# Substitutions in a nanobody designed against the hydrogen peroxide-inducible genes activator

Target, the hydrogen peroxide-inducible genes activator from Pseudomonadota: MTTLNLGNLATFRLVVQRGSFSAAADALGISQPAVSLQVRQLEQFLQTRLLERTGRGIKATAAGMALLAHSGRSIGR

Starting nanobody, numbered sequentially along the chain: EVQLVESGGGLVQTGDSLRLSCAASGSTSGISFMAWFRQAPGKQRELVARVIGGSDIYYADFAKVRFTISRDTAKQTVYLQMSSLRPEDTAVYYCAVIQRYSLYWGQGTQVTVSS

Structure prediction before any mutation:
Amino acid sequence: MTTLNLGNLATFRLVVQRGSFSAAADALGISQPAVSLQVRQLEQFLQTRLLERTGRGIKATAAGMALLAHSGRSIGR
Amino acid sequence: EVQLVESGGGLVQTGDSLRLSCAASGSTSGISFMAWFRQAPGKQRELVARVIGGSDIYYADFAKVRFTISRDTAKQTVYLQMSSLRPEDTAVYYCAVIQRYSLYWGQGTQVTVSS
């Protein structure tokens, strides 16, 4: 059975919001490898990259931004 | 909350075509991902095709030649056009959407392809 934990979406949003895996991990109280794994599981489920490395850190891809978009109520980017 | 209604499944023969529909109703704002998955007996549910936003489309390898996903944004409906069906396509086909960090599944529609 293919399973997606709803927490994986929240973890992804937090990584985008905080700009790094380590900052998201600190906020969640879990390890950075666990954060990375949750995002990769989400990417595998959706069959797309959601994050990209820039010279200034990590940001959402166009697909990642589309996934995070909410009409009138956003908890992050 | 969004409500999903799937239709279009059935029993068909090898080589036939089917068009699956998934209509999203209720509170439909904030839908950012729509997809078709399938699950054959004894196997894990697998992605068939998905659309992110308005135009970011992906097909699994088994689907990319024979299946087409499309979205009617005005009707909030996603379609899966299936052509050249084979017995190995036999499965329950599920519609899935992501709305505001929540994942919703339809109840599934059975597709059975006989030889």

The structures and binding outcomes below are a computer model's predictions for each interface, not measurements.

## Mutant 1

What happens when the binder's Ser32 goes to Asp, Tyr58 to Met and Leu103 to Val?

Prediction: The mutant ranks worse than the starting design, which remains the parent sequence. In the parent, Ser32 in CDR1 hydrogen-bonds to the backbone of target Leu67, Tyr58 in CDR2 hydrogen-bonds to target Gln47, and Leu103 in CDR3 rests against target Leu4 and Phe45. Met cannot replace the hydroxyl and Val has less reach, but the mutant has no reliable placement to test either explanation.

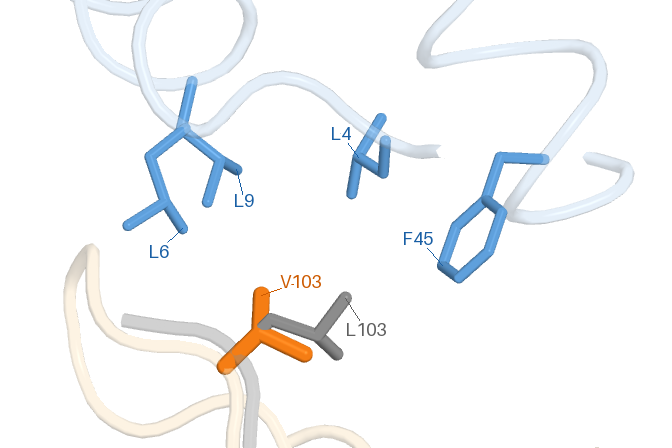
Leu103 to Val is overlaid on the parent's pose near target Leu4, Leu6, Leu9 and Phe45, with the old side chain gray, the new one orange and the target's residues blue. Dashes in these pictures mark polar contacts in a single prediction; the description keeps to bonds found in a majority of the models.

## Mutant 2

How does the binder fare with Arg50 to His, Ile52 to Lys and Tyr101 to Lys?

Prediction: It ranks far worse, and the parent stays. In CDR2, Arg50 normally hydrogen-bonds to the backbone of target Leu46 and Gln47, while Ile52 meets target Thr48 and Ala63. Tyr101 in CDR3 covers target Leu9, Arg13, Leu68 and His70. The model cannot place the mutant confidently. A shorter residue at 50 and charges on largely nonpolar patches are plausible costs.

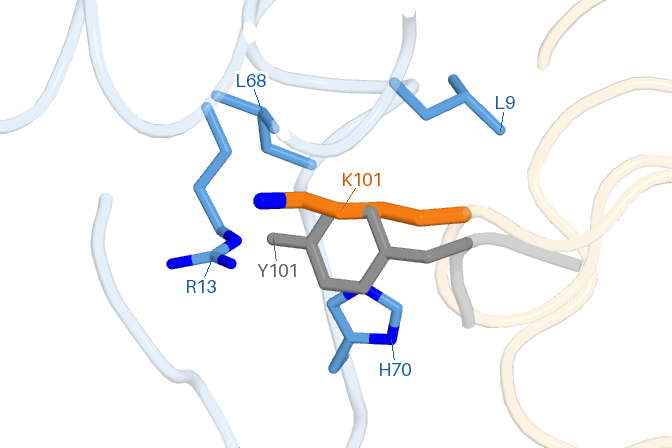
Tyr101 to Lys is overlaid on the parent's pose beside target Leu9, Arg13, Leu68 and His70.

## Mutant 3

What follows from Arg50 to Tyr, Asp56 to Pro and Tyr101 to His in the binder?

Prediction: The modelled interaction gets weaker, so the parent is kept. Asp56 in CDR2 only grazes target Ala63, but the other substitutions remove an arginine that bonds to the target backbone and put a more polar ring beside target leucines. The resulting pose is too uncertain to single out a cause.

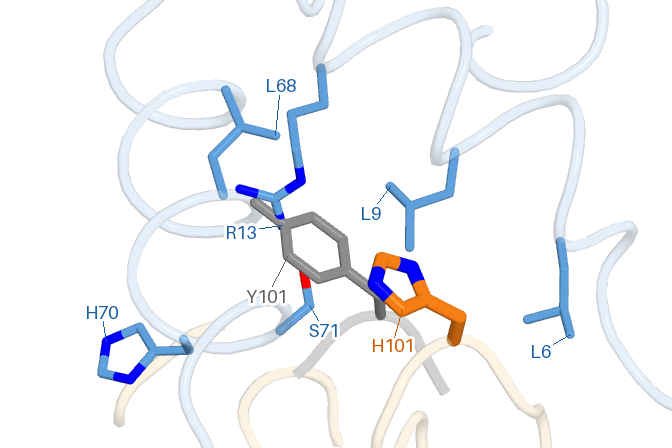
Tyr101 to His is shown with target Leu9, Arg13, Leu68 and His70.

## Mutant 4

What does the binder's Tyr101 to Leu do on its own?

Prediction: This mutant ranks better and becomes the parent sequence. Leucine keeps the contacts with target Leu9, Arg13 and Leu68 and gives up the one with His70. The aromatic ring and hydroxyl are evidently dispensable, and leucine's shape may fit better against the target's leucines and the hydrocarbon stem of its Arg13.

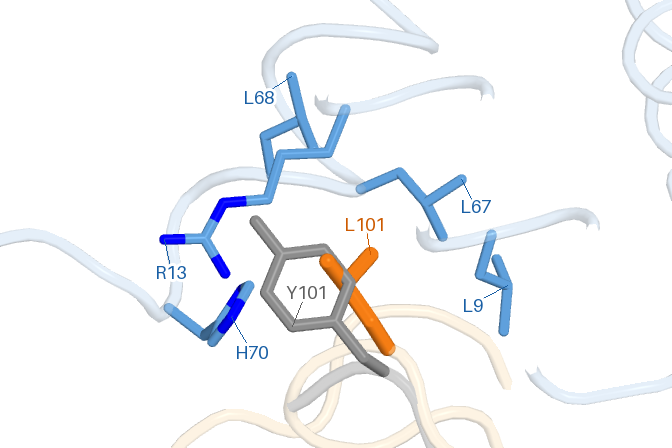
Tyr101 to Leu appears among target Leu9, Arg13, Leu67, Leu68 and His70.

## Mutant 5

Where do Ser32 to Gly, Arg50 to Glu and Tyr58 to Met leave the binder?

Prediction: They leave it ranking far worse, and none is kept. All replace side chains that hydrogen-bond to the target, and no dependable pose emerges. Glu50 is a natural suspect, since arginine can donate hydrogen bonds to backbone carbonyls and a carboxylate cannot, but its effect is not isolated.

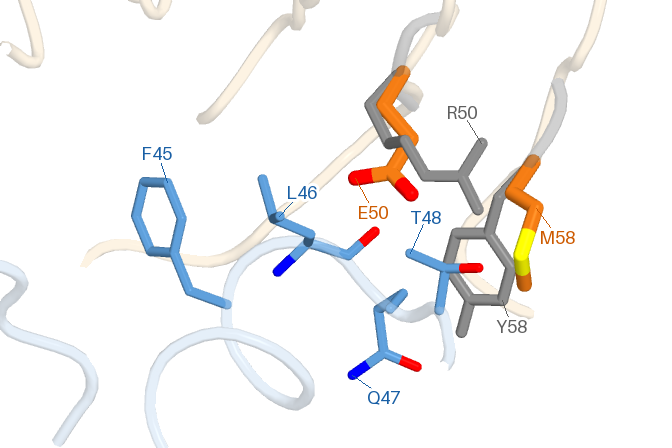
Arg50 to Glu and Tyr58 to Met are overlaid on the parent's pose beside target Phe45, Leu46, Gln47 and Thr48.

## Mutant 6

What is the effect of the binder's Ser32 to Trp together with Gly53 to Glu?

Prediction: The pair ranks worse and is dropped. Trp32 spreads over target Ala66, Leu67 and His70 but loses serine's hydrogen bond. In CDR2, where Gly53 only brushed target Ala66, Glu53 presses against it and bonds to target His70.

The pose also shifts. Binder Arg50 trades its bond to the backbone of target Leu46 for one to Thr48, binder Leu101 forms a backbone bond with target Leu4, and binder Ser102 meets target Met1. Meanwhile binder Phe33 and Phe37 leave target Phe45. The added bulk may be displacing the binder from a better fit.

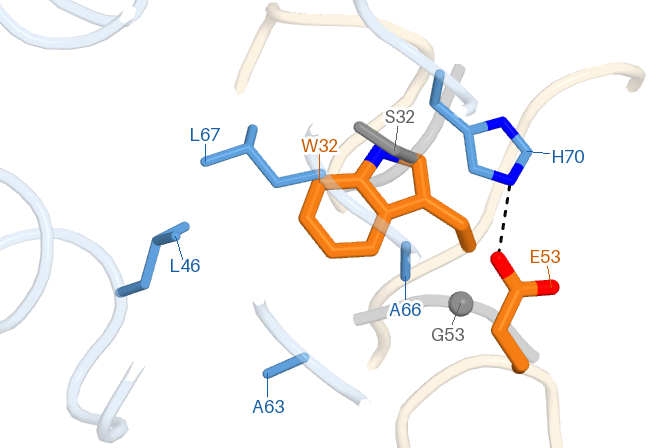
Ser32 to Trp and Gly53 to Glu are drawn with target Ala66, Leu67 and His70.

## Mutant 7

How do Phe33 to Met and Arg100 to Gly affect the binder?

Prediction: The modelled interaction gets stronger, and both substitutions join Leu101 in the parent sequence. In CDR1, Met33 keeps the contact with target Leu46 but not Phe45. In CDR3, Arg100 had only skimmed target His70, and Gly100 makes no lasting contact.

Elsewhere, binder Ile52 moves from target Thr48 and Ala63 to Ala66 and Leu67, and binder Leu101 gains target Ala10. More flexible residues may let the loops settle against these helices, though neither substitution can be credited alone.

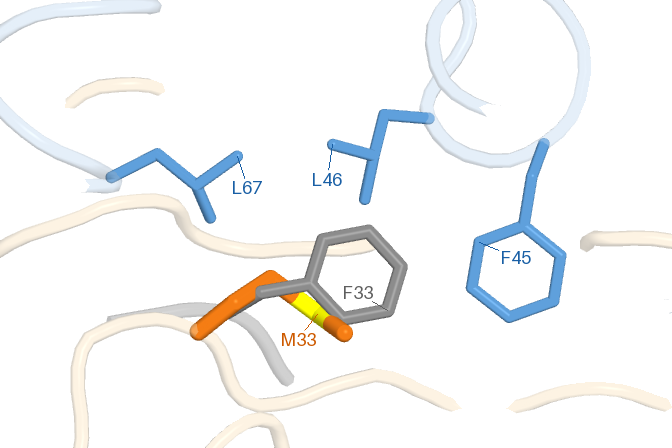
Phe33 to Met is shown beside target Phe45, Leu46 and Leu67.

## Mutant 8

What comes of pairing Ser32 to Asp with Tyr58 to Lys in the binder?

Prediction: The mutant ranks far worse and does not replace the parent. Asp32 still touches target Leu67, but its hydrogen bond goes to target His70 instead of the Leu67 backbone. Lys58 lies against target Gln47 without tyrosine's hydrogen bond. Both positions now carry charges that may be costly to shield from water.

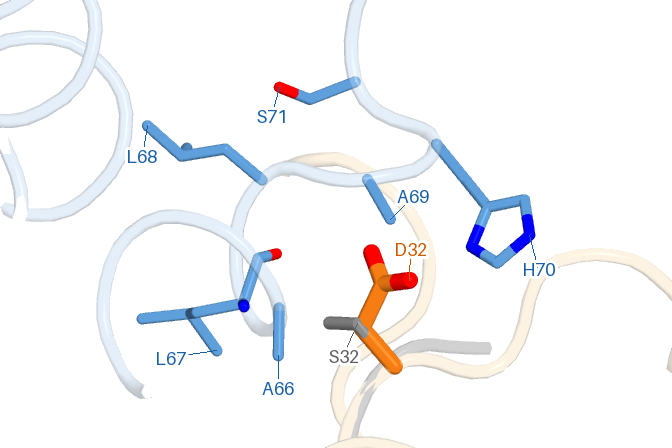
Ser32 to Asp is drawn with target Ala66, Leu67, Ala69 and His70.

## Mutant 9

How does the binder respond to Ser32 to Val alone?

Prediction: The ranking is about the same, and Ser32 stays. Valine keeps the contact with target Leu67 but cannot hydrogen-bond through its side chain, and binder Ile52 slips off that leucine. Serine's bond is therefore not essential, perhaps because a small nonpolar group compensates for it.

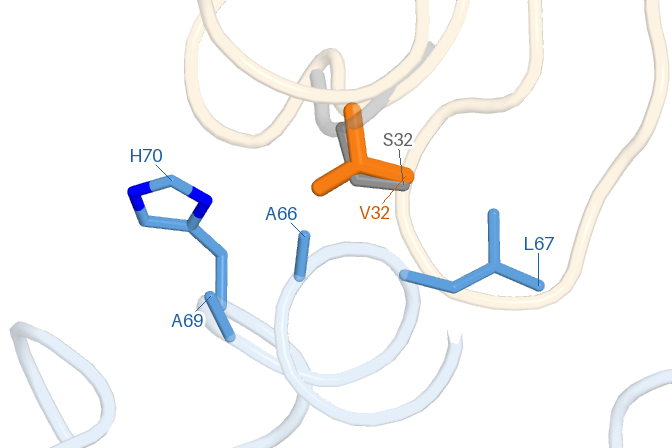
Ser32 to Val appears next to target Ala66, Leu67, Ala69 and His70.

## Mutant 10

What happens with Gly100 to Leu in the binder's CDR3?

Prediction: The modelled interaction is essentially unchanged, so the parent keeps Gly100. Leucine reaches target His70, where glycine had no stable contact. Binder Leu101 exchanges target Ala10 for Leu68, and binder Ile52 loses target Leu67. The gains and losses may simply cancel.

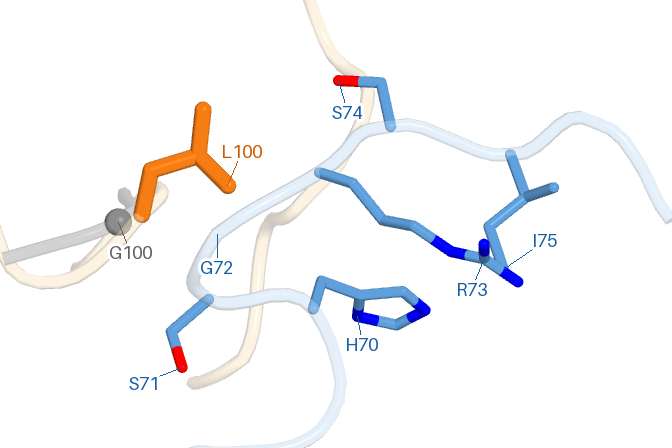
Gly100 to Leu is shown along the target segment from His70 to Ile75.

## Mutant 11

How does a binder with Arg50 to Leu, Ile98 to Trp and Leu101 to Val compare?

Prediction: It ranks far worse than the parent, which is retained. Leu50 cannot form arginine's bond to the backbone of target Leu46. In CDR3, Trp98 may crowd the space Ile98 fills against target Leu9 and Leu67, and Val101 may fall short of target Leu9, Ala10 and Arg13. With no trustworthy pose, these remain inferences.

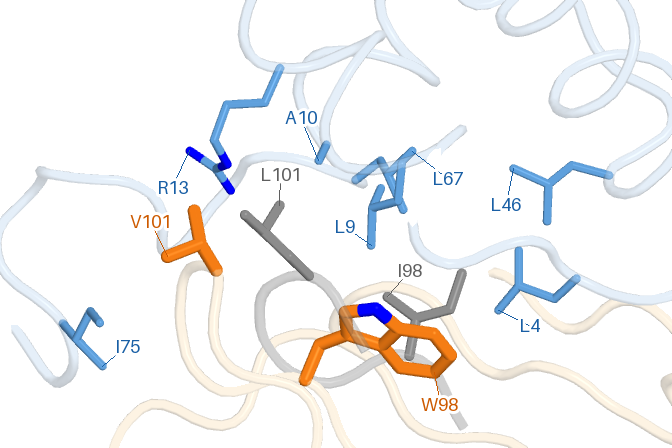
Leu101 to Val and Ile98 to Trp are drawn with target Leu9, Ala10, Arg13 and Leu67.

## Mutant 12

What does the binder's Tyr58 to Lys do by itself?

Prediction: The modelled interaction weakens, and Tyr58 stays. Lysine touches target Gln47 but loses the hydrogen bond, and a new contact between binder Arg50 and target Thr48 does not compensate. Tyrosine's flat ring and hydroxyl appear to suit the glutamine better. The drop is smaller than in mutant 8, suggesting that Asp32 adds its own cost there.

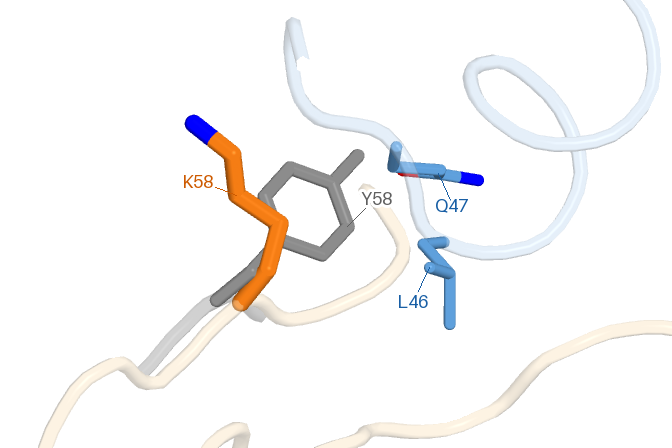
Tyr58 to Lys appears beside target Leu46 and Gln47.

## Mutant 13

What results from Gly30 to Tyr, Ser32 to Asp and Leu101 to Gln in the binder?

Prediction: This combination ranks far worse and is discarded. Tyr30 gives CDR1 a new contact with target His70, and Asp32 again bonds to that histidine instead of the backbone of target Leu67. Gln101 keeps target Ala10 but loses Leu9 and Arg13. A polar amide probably suits this patch poorly, although Asp32 is also suspect.

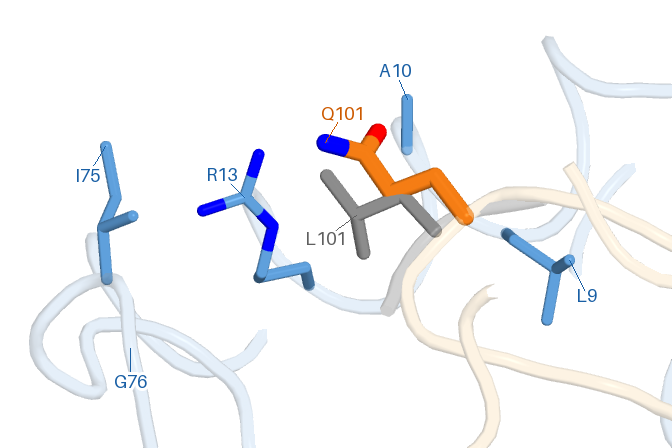
Leu101 to Gln is shown with target Leu9, Ala10 and Arg13.

## Mutant 14

How do Arg50 to Tyr, Leu101 to Ile and Ser102 to Asn play out in the binder?

Prediction: The modelled interaction gets much weaker, and the parent stands. Ser102 in CDR3 had only a glancing contact with target Leu9, and Ile101 keeps leucine's nonpolar character while branching nearer the backbone. As with every replacement of Arg50 so far, the model finds no convincing placement, so the result says little about isoleucine itself.

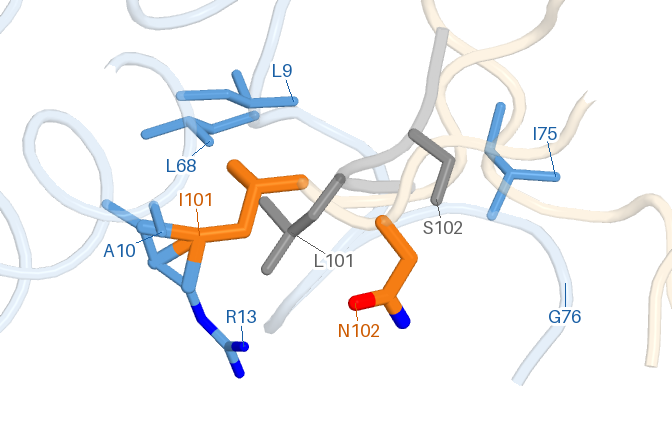
Leu101 to Ile and Ser102 to Asn are drawn near target Leu9, Ala10, Arg13 and Leu68.

## Mutant 15

What changes when the binder takes Ser29 to Gln and Leu103 to Tyr?

Prediction: The mutant ranks worse, and neither substitution is carried forward. In CDR1, Gln29 loses serine's marginal contact with target Arg73. Tyr103 still meets target Leu4 but no longer Phe45. That loss is the likelier cause, as leucine bridges these nonpolar residues and the larger ring does not.

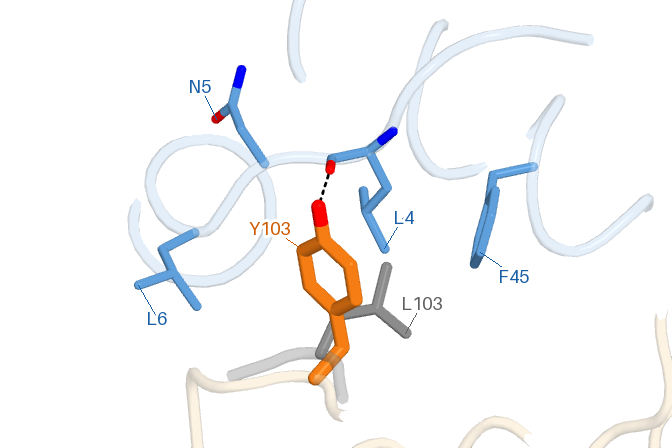
Leu103 to Tyr appears with target Leu4, Asn5, Leu6 and Phe45.

## Mutant 16

What if the binder combines Ser32 to Val with Tyr58 to Lys?

Prediction: The modelled interaction is weaker, leaving the parent in place. Val32 touches target Leu67 and Lys58 touches target Gln47, each without the earlier hydrogen bond. Since Val32 alone is neutral and Lys58 alone ranks worse, position 58 probably accounts for the decline.

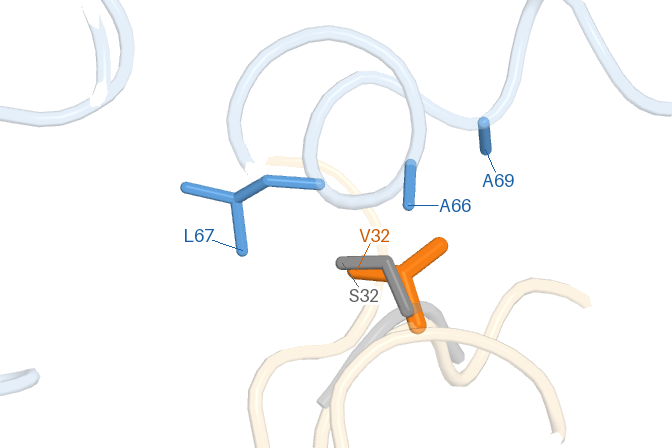
Ser32 to Val is shown beside target Ala66, Leu67 and Ala69.

## Mutant 17

How does the binder's CDR2 respond to Asp56 to Ala and Tyr58 to Leu?

Prediction: The mutant ranks far worse and is set aside. Ala56 gives up a faint contact with target Ala63, while Leu58 rests on target Gln47 but cannot hydrogen-bond to it. This fits a preference for tyrosine at 58, though the contacts do not fully explain so large a drop, and Ala56 may contribute.

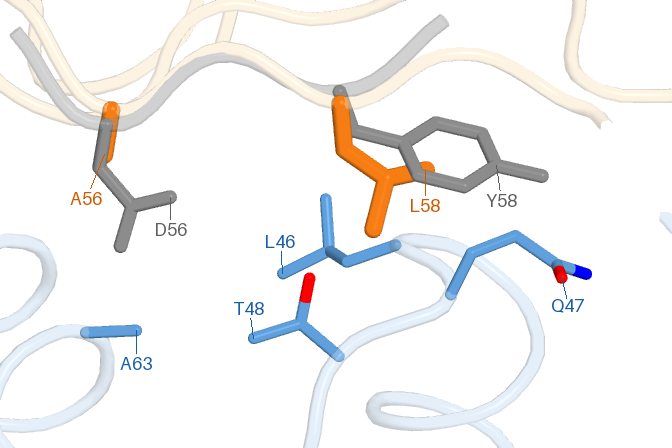
Tyr58 to Leu and Asp56 to Ala are drawn with target Leu46, Gln47, Thr48 and Ala63.

## Mutant 18

What does Ser32 to Trp do as the binder's only substitution?

Prediction: The modelled interaction gets far weaker, so Ser32 remains. Serine fits against target Leu67 and bonds to its backbone, whereas the tryptophan mutant cannot be placed reliably. Taken with the shifted pose of mutant 6 and the tolerance of valine, this suggests limited room at position 32.

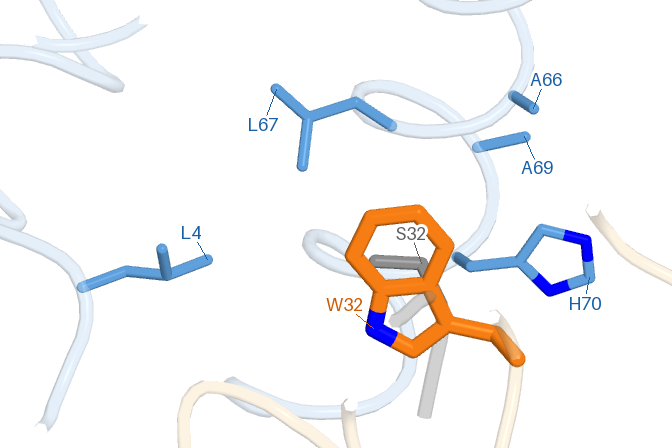
Ser32 to Trp appears near target Ala66, Leu67, Ala69 and His70.

## Mutant 19

What is the result of Gly30 to Thr, Ser32 to Asn and Gly54 to Asp in the binder?

Prediction: The mutant ranks better, and all three substitutions are carried forward. Where Gly30 had no lasting contact, Thr30 rests against target Ser71 and hydrogen-bonds to its side chain and backbone. Asn32 keeps serine's contacts with target Leu67 and adds bonds to the backbone of target Ala66 and Ala69. Unlike aspartate, its amide can donate hydrogen bonds, which may suit the carbonyls exposed at the end of this helix.

Position 54 in CDR2 makes no consistent contact before or after. The CDR1 bonds are the likeliest source of the gain, but no substitution is tested alone.

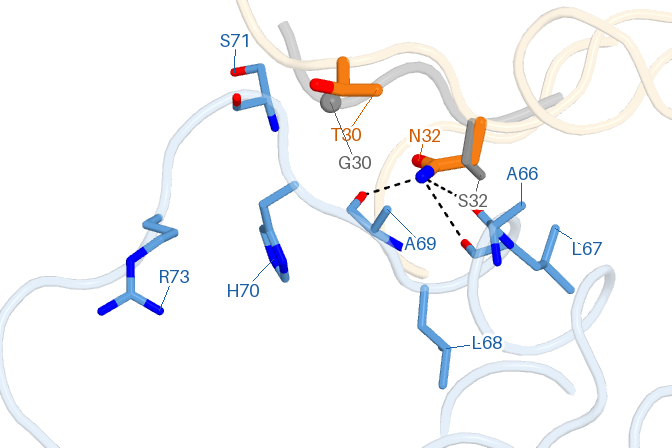
Ser32 to Asn and Gly30 to Thr are shown with target Ala66, Leu67, Ala69 and Ser71.

## The best design and what the target favors

Mutant 19 ranks best overall, far better than the start, and its interface is predicted with confidence. It carries Gly30 to Thr, Ser32 to Asn, Phe33 to Met, Gly54 to Asp, Arg100 to Gly and Tyr101 to Leu.

Final sequence: EVQLVESGGGLVQTGDSLRLSCAASGSTSTINMMAWFRQAPGKQRELVARVIGDSDIYYADFAKVRFTISRDTAKQTVYLQMSSLRPEDTAVYYCAVIQGLSLYWGQGTQVTVSS

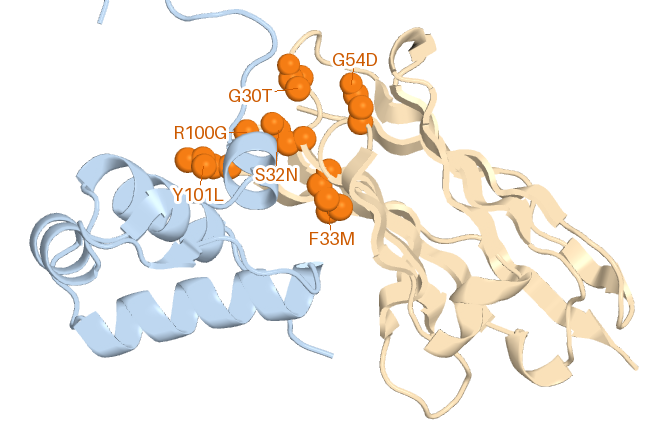
The whole final complex shows the target in pale blue, the binder in pale orange and the side chains that differ from the start as orange spheres.

The predictions favor a nonpolar core built largely from medium-sized side chains. Binder Leu101 covers target Leu9, Ala10 and Arg13, Ile98 meets target Leu9 and Leu67, Ile52 meets target Ala66 and Leu67, and Met33 meets target Leu46. Binder Leu103 and the untested framework residues Phe37 and Trp105 gather around target Phe45. Position 100 accepts either Gly or Leu.

Around that core, they favor well-placed hydrogen bonds: binder Arg50 to the backbone of target Leu46 and Gln47, Tyr58 to target Gln47, Asn32 to the backbone of target Ala66, Leu67 and Ala69, and Thr30 to target Ser71.

The clearest substitutions to avoid, on these predictions, are Trp at binder position 32 and Lys at 58. Asp at 32, any tested replacement of Arg50, charged or polar residues at 101, and Val or Tyr at 103 also appear only in mutants that rank worse, though always alongside other substitutions.